A tyrosine on one of the target's strands stands out at this site, with several binder side chains gathered around it. The target is a DUF4314 domain-containing protein from Mycobacteriaceae. It also presents methionine, phenylalanine and tryptophan near its N-terminus, beside a cluster of arginines.

The target sequence is: MFDNWRVRRRGQHCQATVVHAQQAAKIATNDYRKYQFVVDVHPPGAEPVRLEITETFTVGGLKPAVGDIVGVRWDATSNRAVFDLDGDPRYDIKALRAQQDARRKDLLDQPPD

The starting design, a 73-residue helical minibinder, is: SIHDRLYAEIWRAIKNAASEEDRKRILRDYLPEVVELAKKSKDGYVSFLDYLGIMLDEGVNLDDYDLRKMDSQ

The two are predicted to dock like this:
């Protein structure tokens, strides 16, 4: 039941490549969606392991996309993984908004072509 | 930490639950505290998203809750 929470606490940090992503069946809210990902986890000094990750994200929120190389927590004993996105600006809405605001301000200081 | 104590308490309550309906009730009853922790940190927000996933798996209808305020973390 709390498998993701256990993996976040016990898992080792690894890199993973996102191979596939799809929305799971609709679950009873318009604001949150469950997604299923296929990832290749790359443990240091070992062969890649292909796994499914199931996690919930906000609709319109930032989440891993196919082709992304991202952090995961991987528990070798259970062979389960979860995303470890903390500190990655690709998935930080505050960082994205700050970057967009800076770009808007920078463009407003430039003359038109 | 307060976060770790809360989730350990929830885990214990769920493990001791006698039925699916008791698990649903426990999940509903703890949601306000889970939401409050989600407002305080990224770790709290990540745990909140996991918690919603568990509630959905157990069949708790989330449309009864105003959770839209939480999507800006």

All structures and outcomes here are computed rather than measured, with each mutation's effect inferred from a predicted interface. Mutations are always in the binder, and each design is compared with the reference, meaning the best design so far.

What happens when Gln73, the binder's last residue, changes to Met? Predicted binding stays about the same, and the starting design remains the reference. Glutamine only grazes target Ile93, and methionine only grazes target Lys94, so this position seems peripheral. An added contact between binder Leu49 and target Thr56 brings no evident benefit.

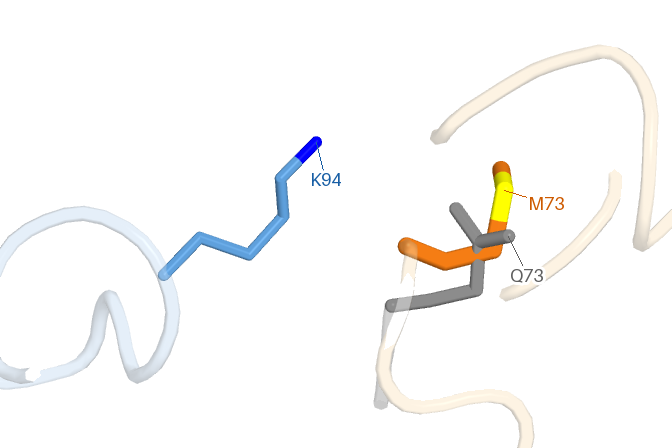
Gln73 to Met is shown near target Lys94, with the old side chain gray, the new one orange and the target blue. Dashes in these pictures mark polar contacts in a single prediction; the text follows the consensus of the predictions, so the two can differ.

How does Leu56 to Met, in helix 3, fare? The modelled interface improves, and this design becomes the reference. Leucine just reaches target Ile27 and Ala28, whereas methionine rests against target Lys34 and Thr56. Its flexible, unbranched chain may settle more easily onto the strands in this setting.

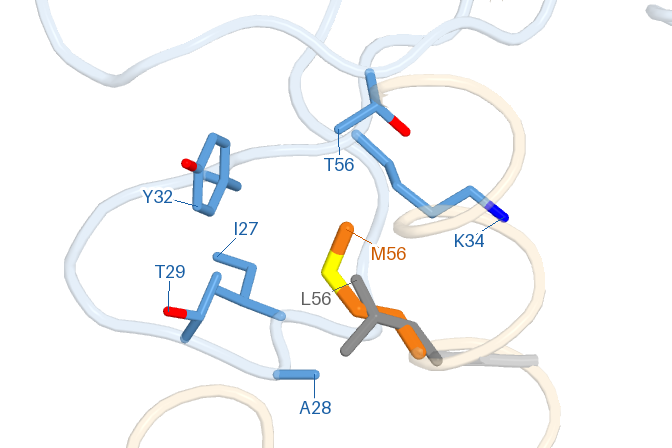
Leu56 to Met is shown with target Ile27, Ala28, Lys34 and Thr56.

What does Ile54 to Arg do in the same helix? It is predicted to diminish binding greatly and is dropped. Isoleucine lies against target Met1 and Phe2, while the arginine design cannot be placed reliably. A long, charged side chain probably suits this hydrophobic patch poorly.

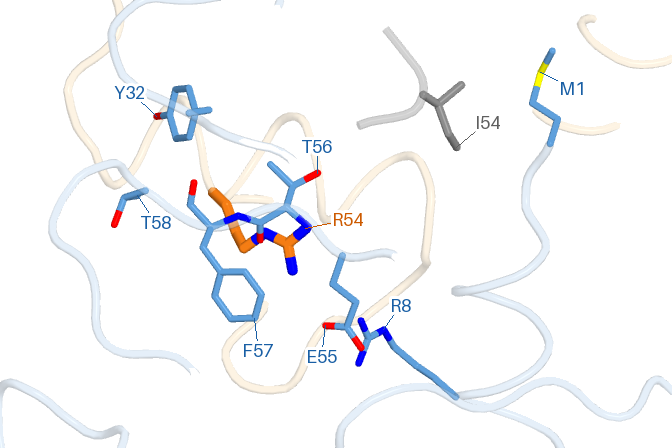
Ile54 to Arg is laid onto the reference pose near target Met1, Arg8 and Glu55.

What follows from combining Asp4 to Glu with Asp57 to Gly? Predicted binding is far weaker, so neither is kept. In the reference, Asp4 in helix 1 forms a salt bridge with target Arg9, and Asp57 in helix 3 pairs with target Lys34. The new contacts are uncertain. Glutamate retains the charge with a longer reach, whereas glycine removes it and can loosen a helix, but the two effects cannot be separated.

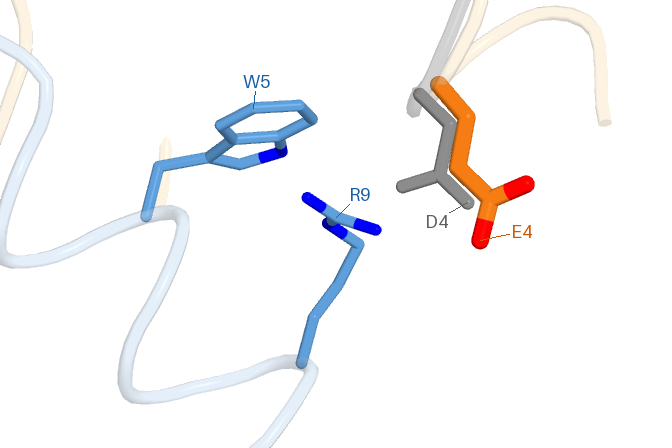
Asp4 to Glu is overlaid on the reference pose beside target Trp5 and Arg9.

How does the interface respond to Asp71 to Glu, in the C-terminal loop? The prediction hardly moves, and the reference stands. Contact with target Thr58 gives way to a hydrogen bond with target Tyr32, while binder Leu49 picks up target Thr56. The exchange appears roughly even.

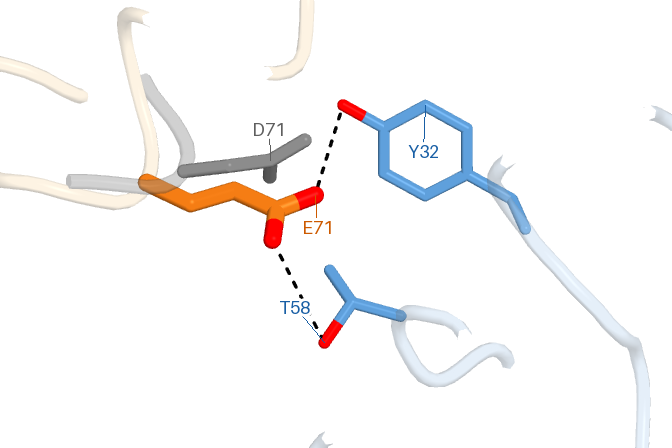
Asp71 to Glu appears with target Tyr32 and Thr58.

What about Asp63 to Thr, earlier in that loop? The modelled interface deteriorates sharply, and the mutation is discarded. Aspartate touches target Thr29 and hydrogen-bonds to the backbone of target Asn30. Threonine yields no dependable pose, perhaps because the loop tolerates its branching or the lost charge poorly.

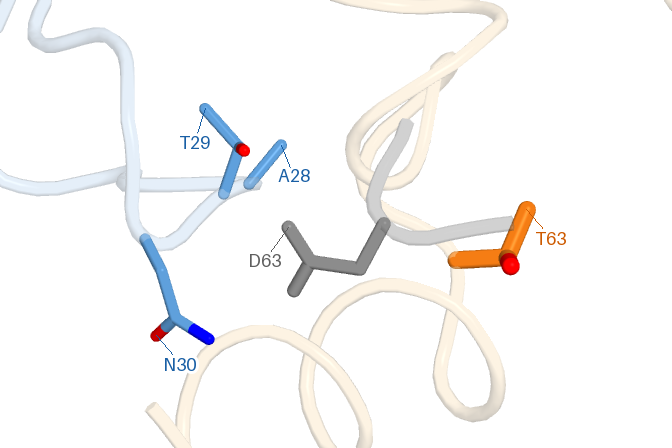
Asp63 to Thr is placed on the reference pose by target Ala28, Thr29 and Asn30.

What comes of Gly53 to Glu, in helix 3? This design is predicted to bind far worse and is set aside. Glycine sits just within reach of target Lys34 and Thr56. Glutamate might seem a natural partner for the lysine, yet no convincing complex emerges. The helix may pass too close to the target to fit the side chain.

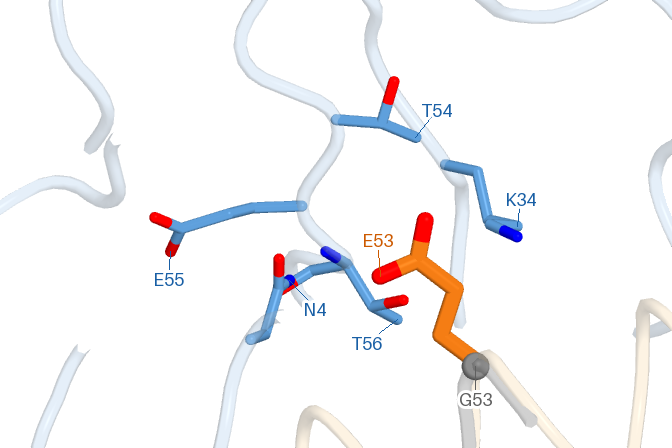
Gly53 to Glu is superimposed on the reference pose near target Lys34, Glu55 and Thr56.

And how does Gly53 to Trp compare with the reference? It is expected to reduce affinity greatly, so glycine stays. The binder's placement is again unresolved. A similar result from an acid and a bulky aromatic suggests a shortage of room beside target Lys34 and Thr56.

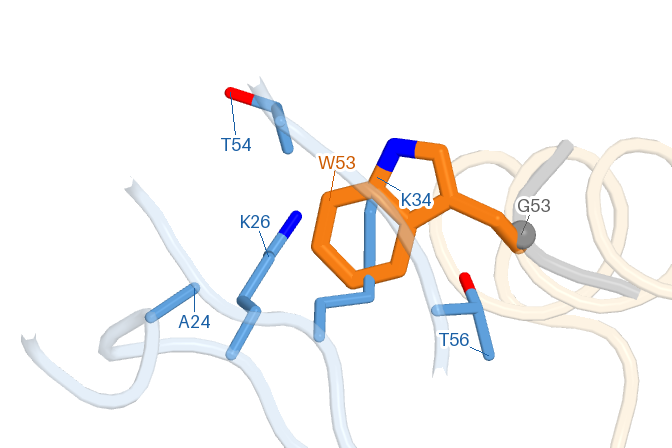
Gly53 to Trp is laid onto the reference pose near target Lys26, Lys34 and Thr56.

What is the effect of Leu49 to Gln, also in helix 3? Predicted binding is much weaker, and leucine is retained. It presses against target Tyr32, whereas the glutamine design has no trustworthy pose. A polar amide is probably a poor substitute for hydrocarbon next to that ring.

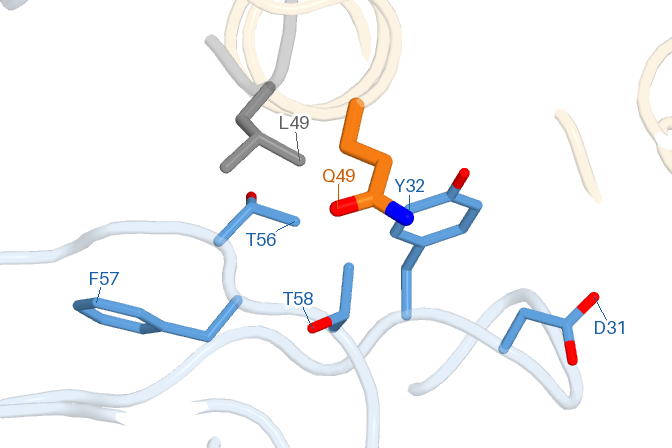
Leu49 to Gln is overlaid on the reference pose with target Tyr32, Thr56 and Phe57.

How do Tyr7 to Lys and Gly53 to Asp fare together? The modelled interface deteriorates severely, and both are dropped. Tyr7, in helix 1, contacts target Phe2 and Trp5 in the reference, but the new design's contacts cannot be read with confidence. Crowding at binder position 53 would fit the earlier results, although the lysine may contribute too.

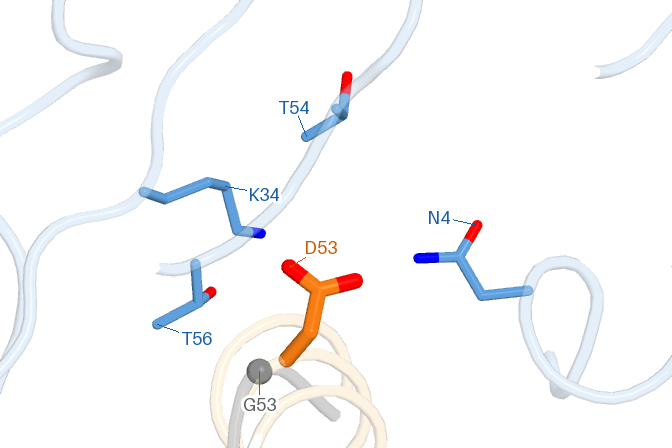
Gly53 to Asp is shown with target Asn4, Lys34, Thr54 and Thr56.

What results from Trp11 to Glu in helix 1 with Glu58 to Met in helix 3? Expected affinity is essentially unchanged, and the reference holds. Glu11 keeps tryptophan's contact with target Phe2 and adds a salt bridge to target Arg6, while Met58 meets target Met1 more lightly than glutamate does. Binder Ser47 and Asp50 also gain hydrogen bonds to target Trp5 and Asn4, respectively. Gains and losses may cancel.

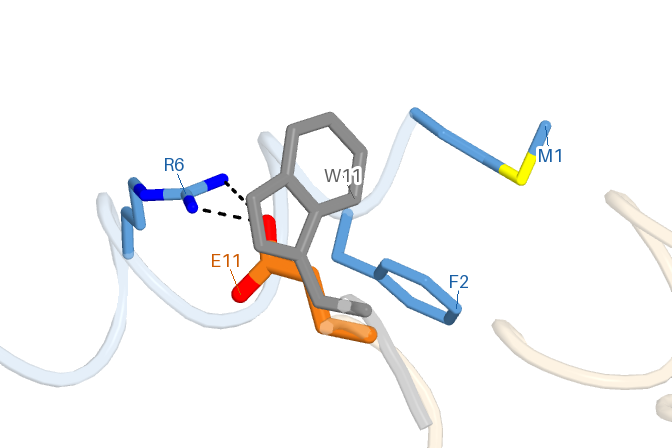
Trp11 to Glu appears beside target Met1, Phe2 and Arg6.

What happens with Val46 to Leu plus Leu49 to Val, both in helix 3? The pair is predicted to diminish binding greatly and is not kept. In the reference, Val46 meets target Arg8 and Leu49 meets target Tyr32; afterwards the arrangement is uncertain. Both positions stay hydrophobic, so size or shape presumably matters at one or both.

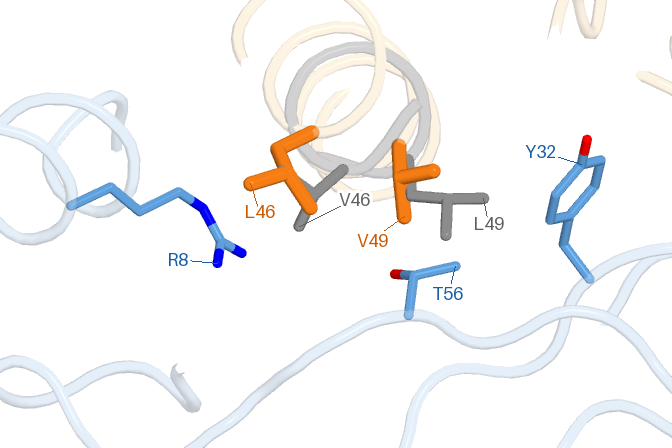
Val46 to Leu and Leu49 to Val are shown with target Arg8, Tyr32 and Thr56.

What does Ser47 to Phe do in that helix? It is expected to enhance affinity and gives the next reference. Serine has no lasting contact with the target, but phenylalanine nestles against target Phe2 and Trp5, plausibly burying aromatic surface that serine leaves open. Elsewhere, binder His3 meets target Trp5, binder Tyr7 hydrogen-bonds to target Arg6, and binder Leu49 makes a backbone hydrogen bond to target Thr56.

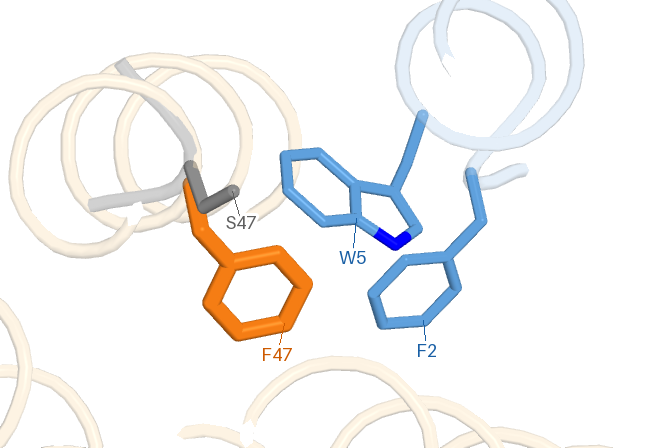
Ser47 to Phe is drawn with target Phe2 and Trp5.

How does the neighbouring mutation, Val46 to Gln, turn out? Predicted binding is stronger, and glutamine is carried forward. Both side chains lie against target Arg8, and binder Asp71 loses its contact with target Thr58, so the contacts do not explain the gain. A polar side chain may simply suit the charged surroundings.

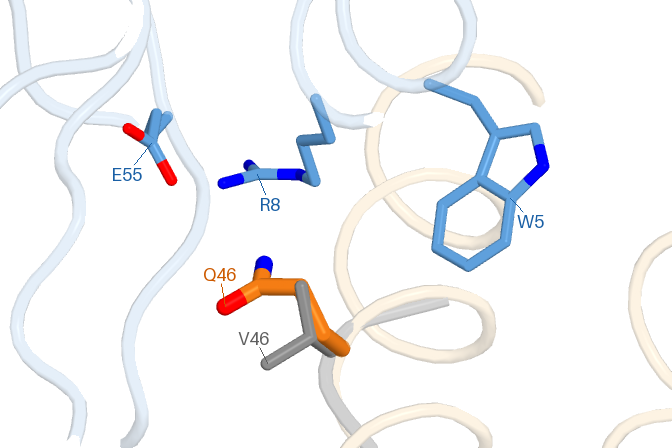
Val46 to Gln appears with target Trp5, Arg8 and Glu55.

What comes of pairing Tyr7 to Ala with Trp11 to Glu in helix 1? The design is predicted to bind better and becomes the reference. Ala7 still touches target Phe2 but gives up tyrosine's contacts with target Trp5 and Arg6. Glu11 stays against target Met1 and Phe2 and adds a salt bridge to that arginine. Binder Asp4 gains a hydrogen bond to target Trp5, while binder Glu58 leaves target Met1. The charge pairing may help, but neither mutation is tested alone.

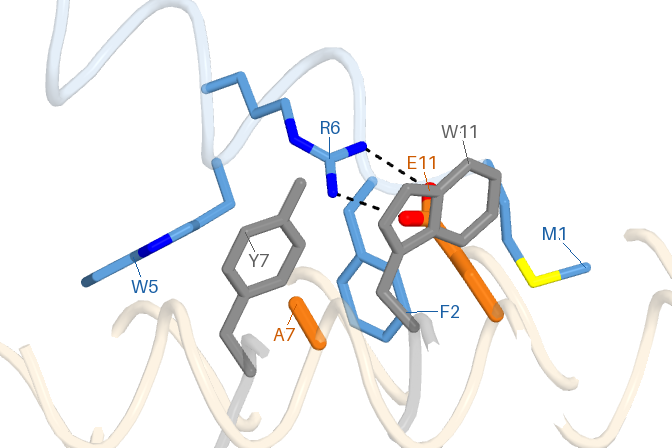
Tyr7 to Ala and Trp11 to Glu are shown with target Met1, Phe2, Trp5 and Arg6.

What does Asp63 to Glu do in the loop? Predicted binding is about level, so aspartate stays. Glutamate loses the contact with target Thr29, while binder Leu49 gains a backbone hydrogen bond to target Thr56. Set beside the threonine result, this suggests that charge or loop shape matters more than touching target Thr29.

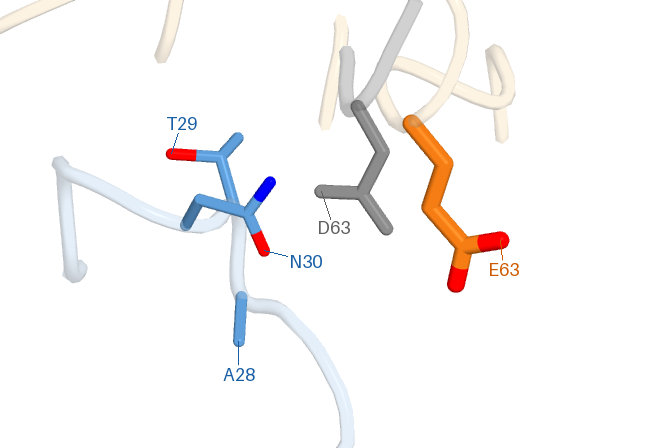
Asp63 to Glu is drawn near target Ala28, Thr29 and Asn30.

How does Leu67 to Pro, further along the loop, compare? The modelled interface is about as good, and the reference is unchanged. Leucine lies against target Tyr32 and makes a backbone hydrogen bond to it, whereas proline, which lacks a backbone NH, rests on target Asp31. The loop seems to tolerate either arrangement.

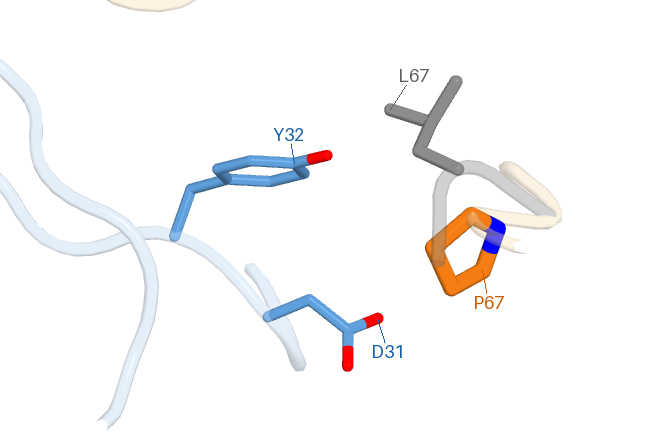
Leu67 to Pro appears with target Asp31 and Tyr32.

What is the effect of Met56 to Phe in helix 3? Expected affinity scarcely changes, and methionine remains. It contacts target Tyr32 and Lys34, and the ring extends this to target Ala28, Thr29 and Arg33. Broader contact does not by itself mean stronger predicted binding.

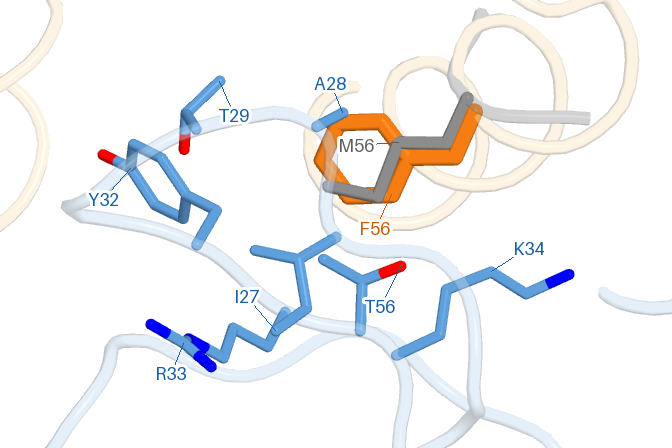
Met56 to Phe is shown with target Ala28, Thr29, Tyr32, Arg33 and Lys34.

What about Met56 to Leu, which restores the starting residue? The design is predicted to bind about equally well, leaving the reference in place. Leucine keeps the contact with target Lys34 and trades target Tyr32 for Ile27. Methionine's earlier advantage may therefore depend on the rest of the binder.

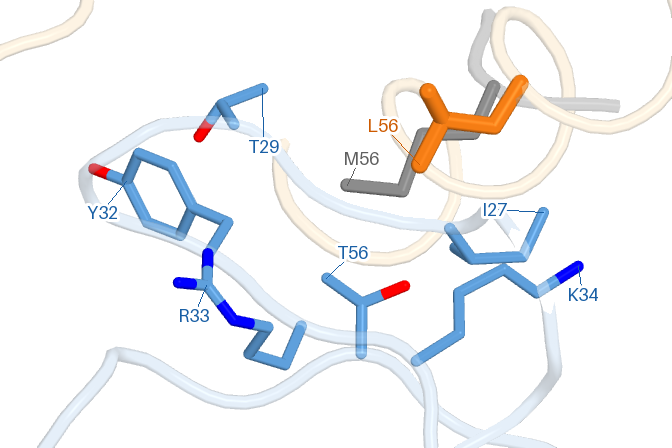
Met56 to Leu is drawn with target Ile27, Tyr32 and Lys34.

The best design overall carries Tyr7 to Ala, Trp11 to Glu, Val46 to Gln, Ser47 to Phe and Leu56 to Met. It is predicted to bind far better than the start, and its interface is modelled with confidence.

Its sequence is: SIHDRLAAEIERAIKNAASEEDRKRILRDYLPEVVELAKKSKDGYQFFLDYLGIMMDEGVNLDDYDLRKMDSQ

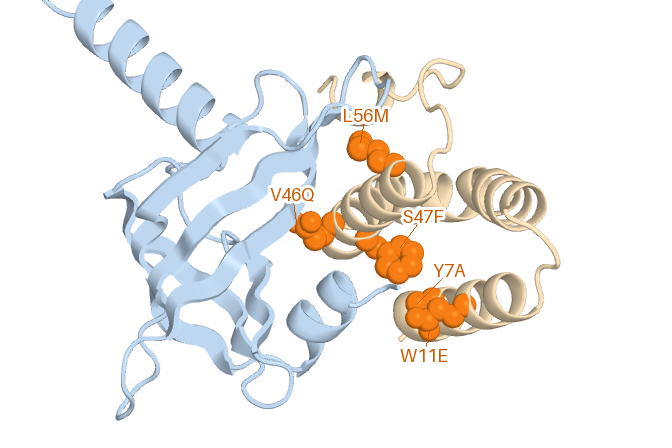
The final complex shows the target in pale blue and the binder in pale orange, with side chains that differ from the start as orange spheres.

Against this target, the predictions favor hydrophobic cover for two patches. Binder Ala7, Ile10, Ile14, Phe47, Tyr51 and Ile54 cover the patch formed by target Met1, Phe2 and Trp5, where an aromatic ring at binder position 47 is preferred to serine. Binder Phe48, Leu49, Leu52, Met56 and Leu67 surround target Tyr32. In the final setting, binder position 56 accepts methionine, leucine or phenylalanine, and position 67 tolerates proline.

Around these patches, the favored design sets acids against bases: binder Asp4, Glu11, Asp50 and Asp57 pair with target Arg9, Arg6, Arg8 and Lys34, respectively. The predictions also favor glutamine at binder position 46, glycine at 53 and either acid at 63. They argue against arginine at 54, glutamine at 49, threonine at 63 and acidic or bulky residues at 53, as well as the combinations of Glu4 with Gly57 and Leu46 with Val49.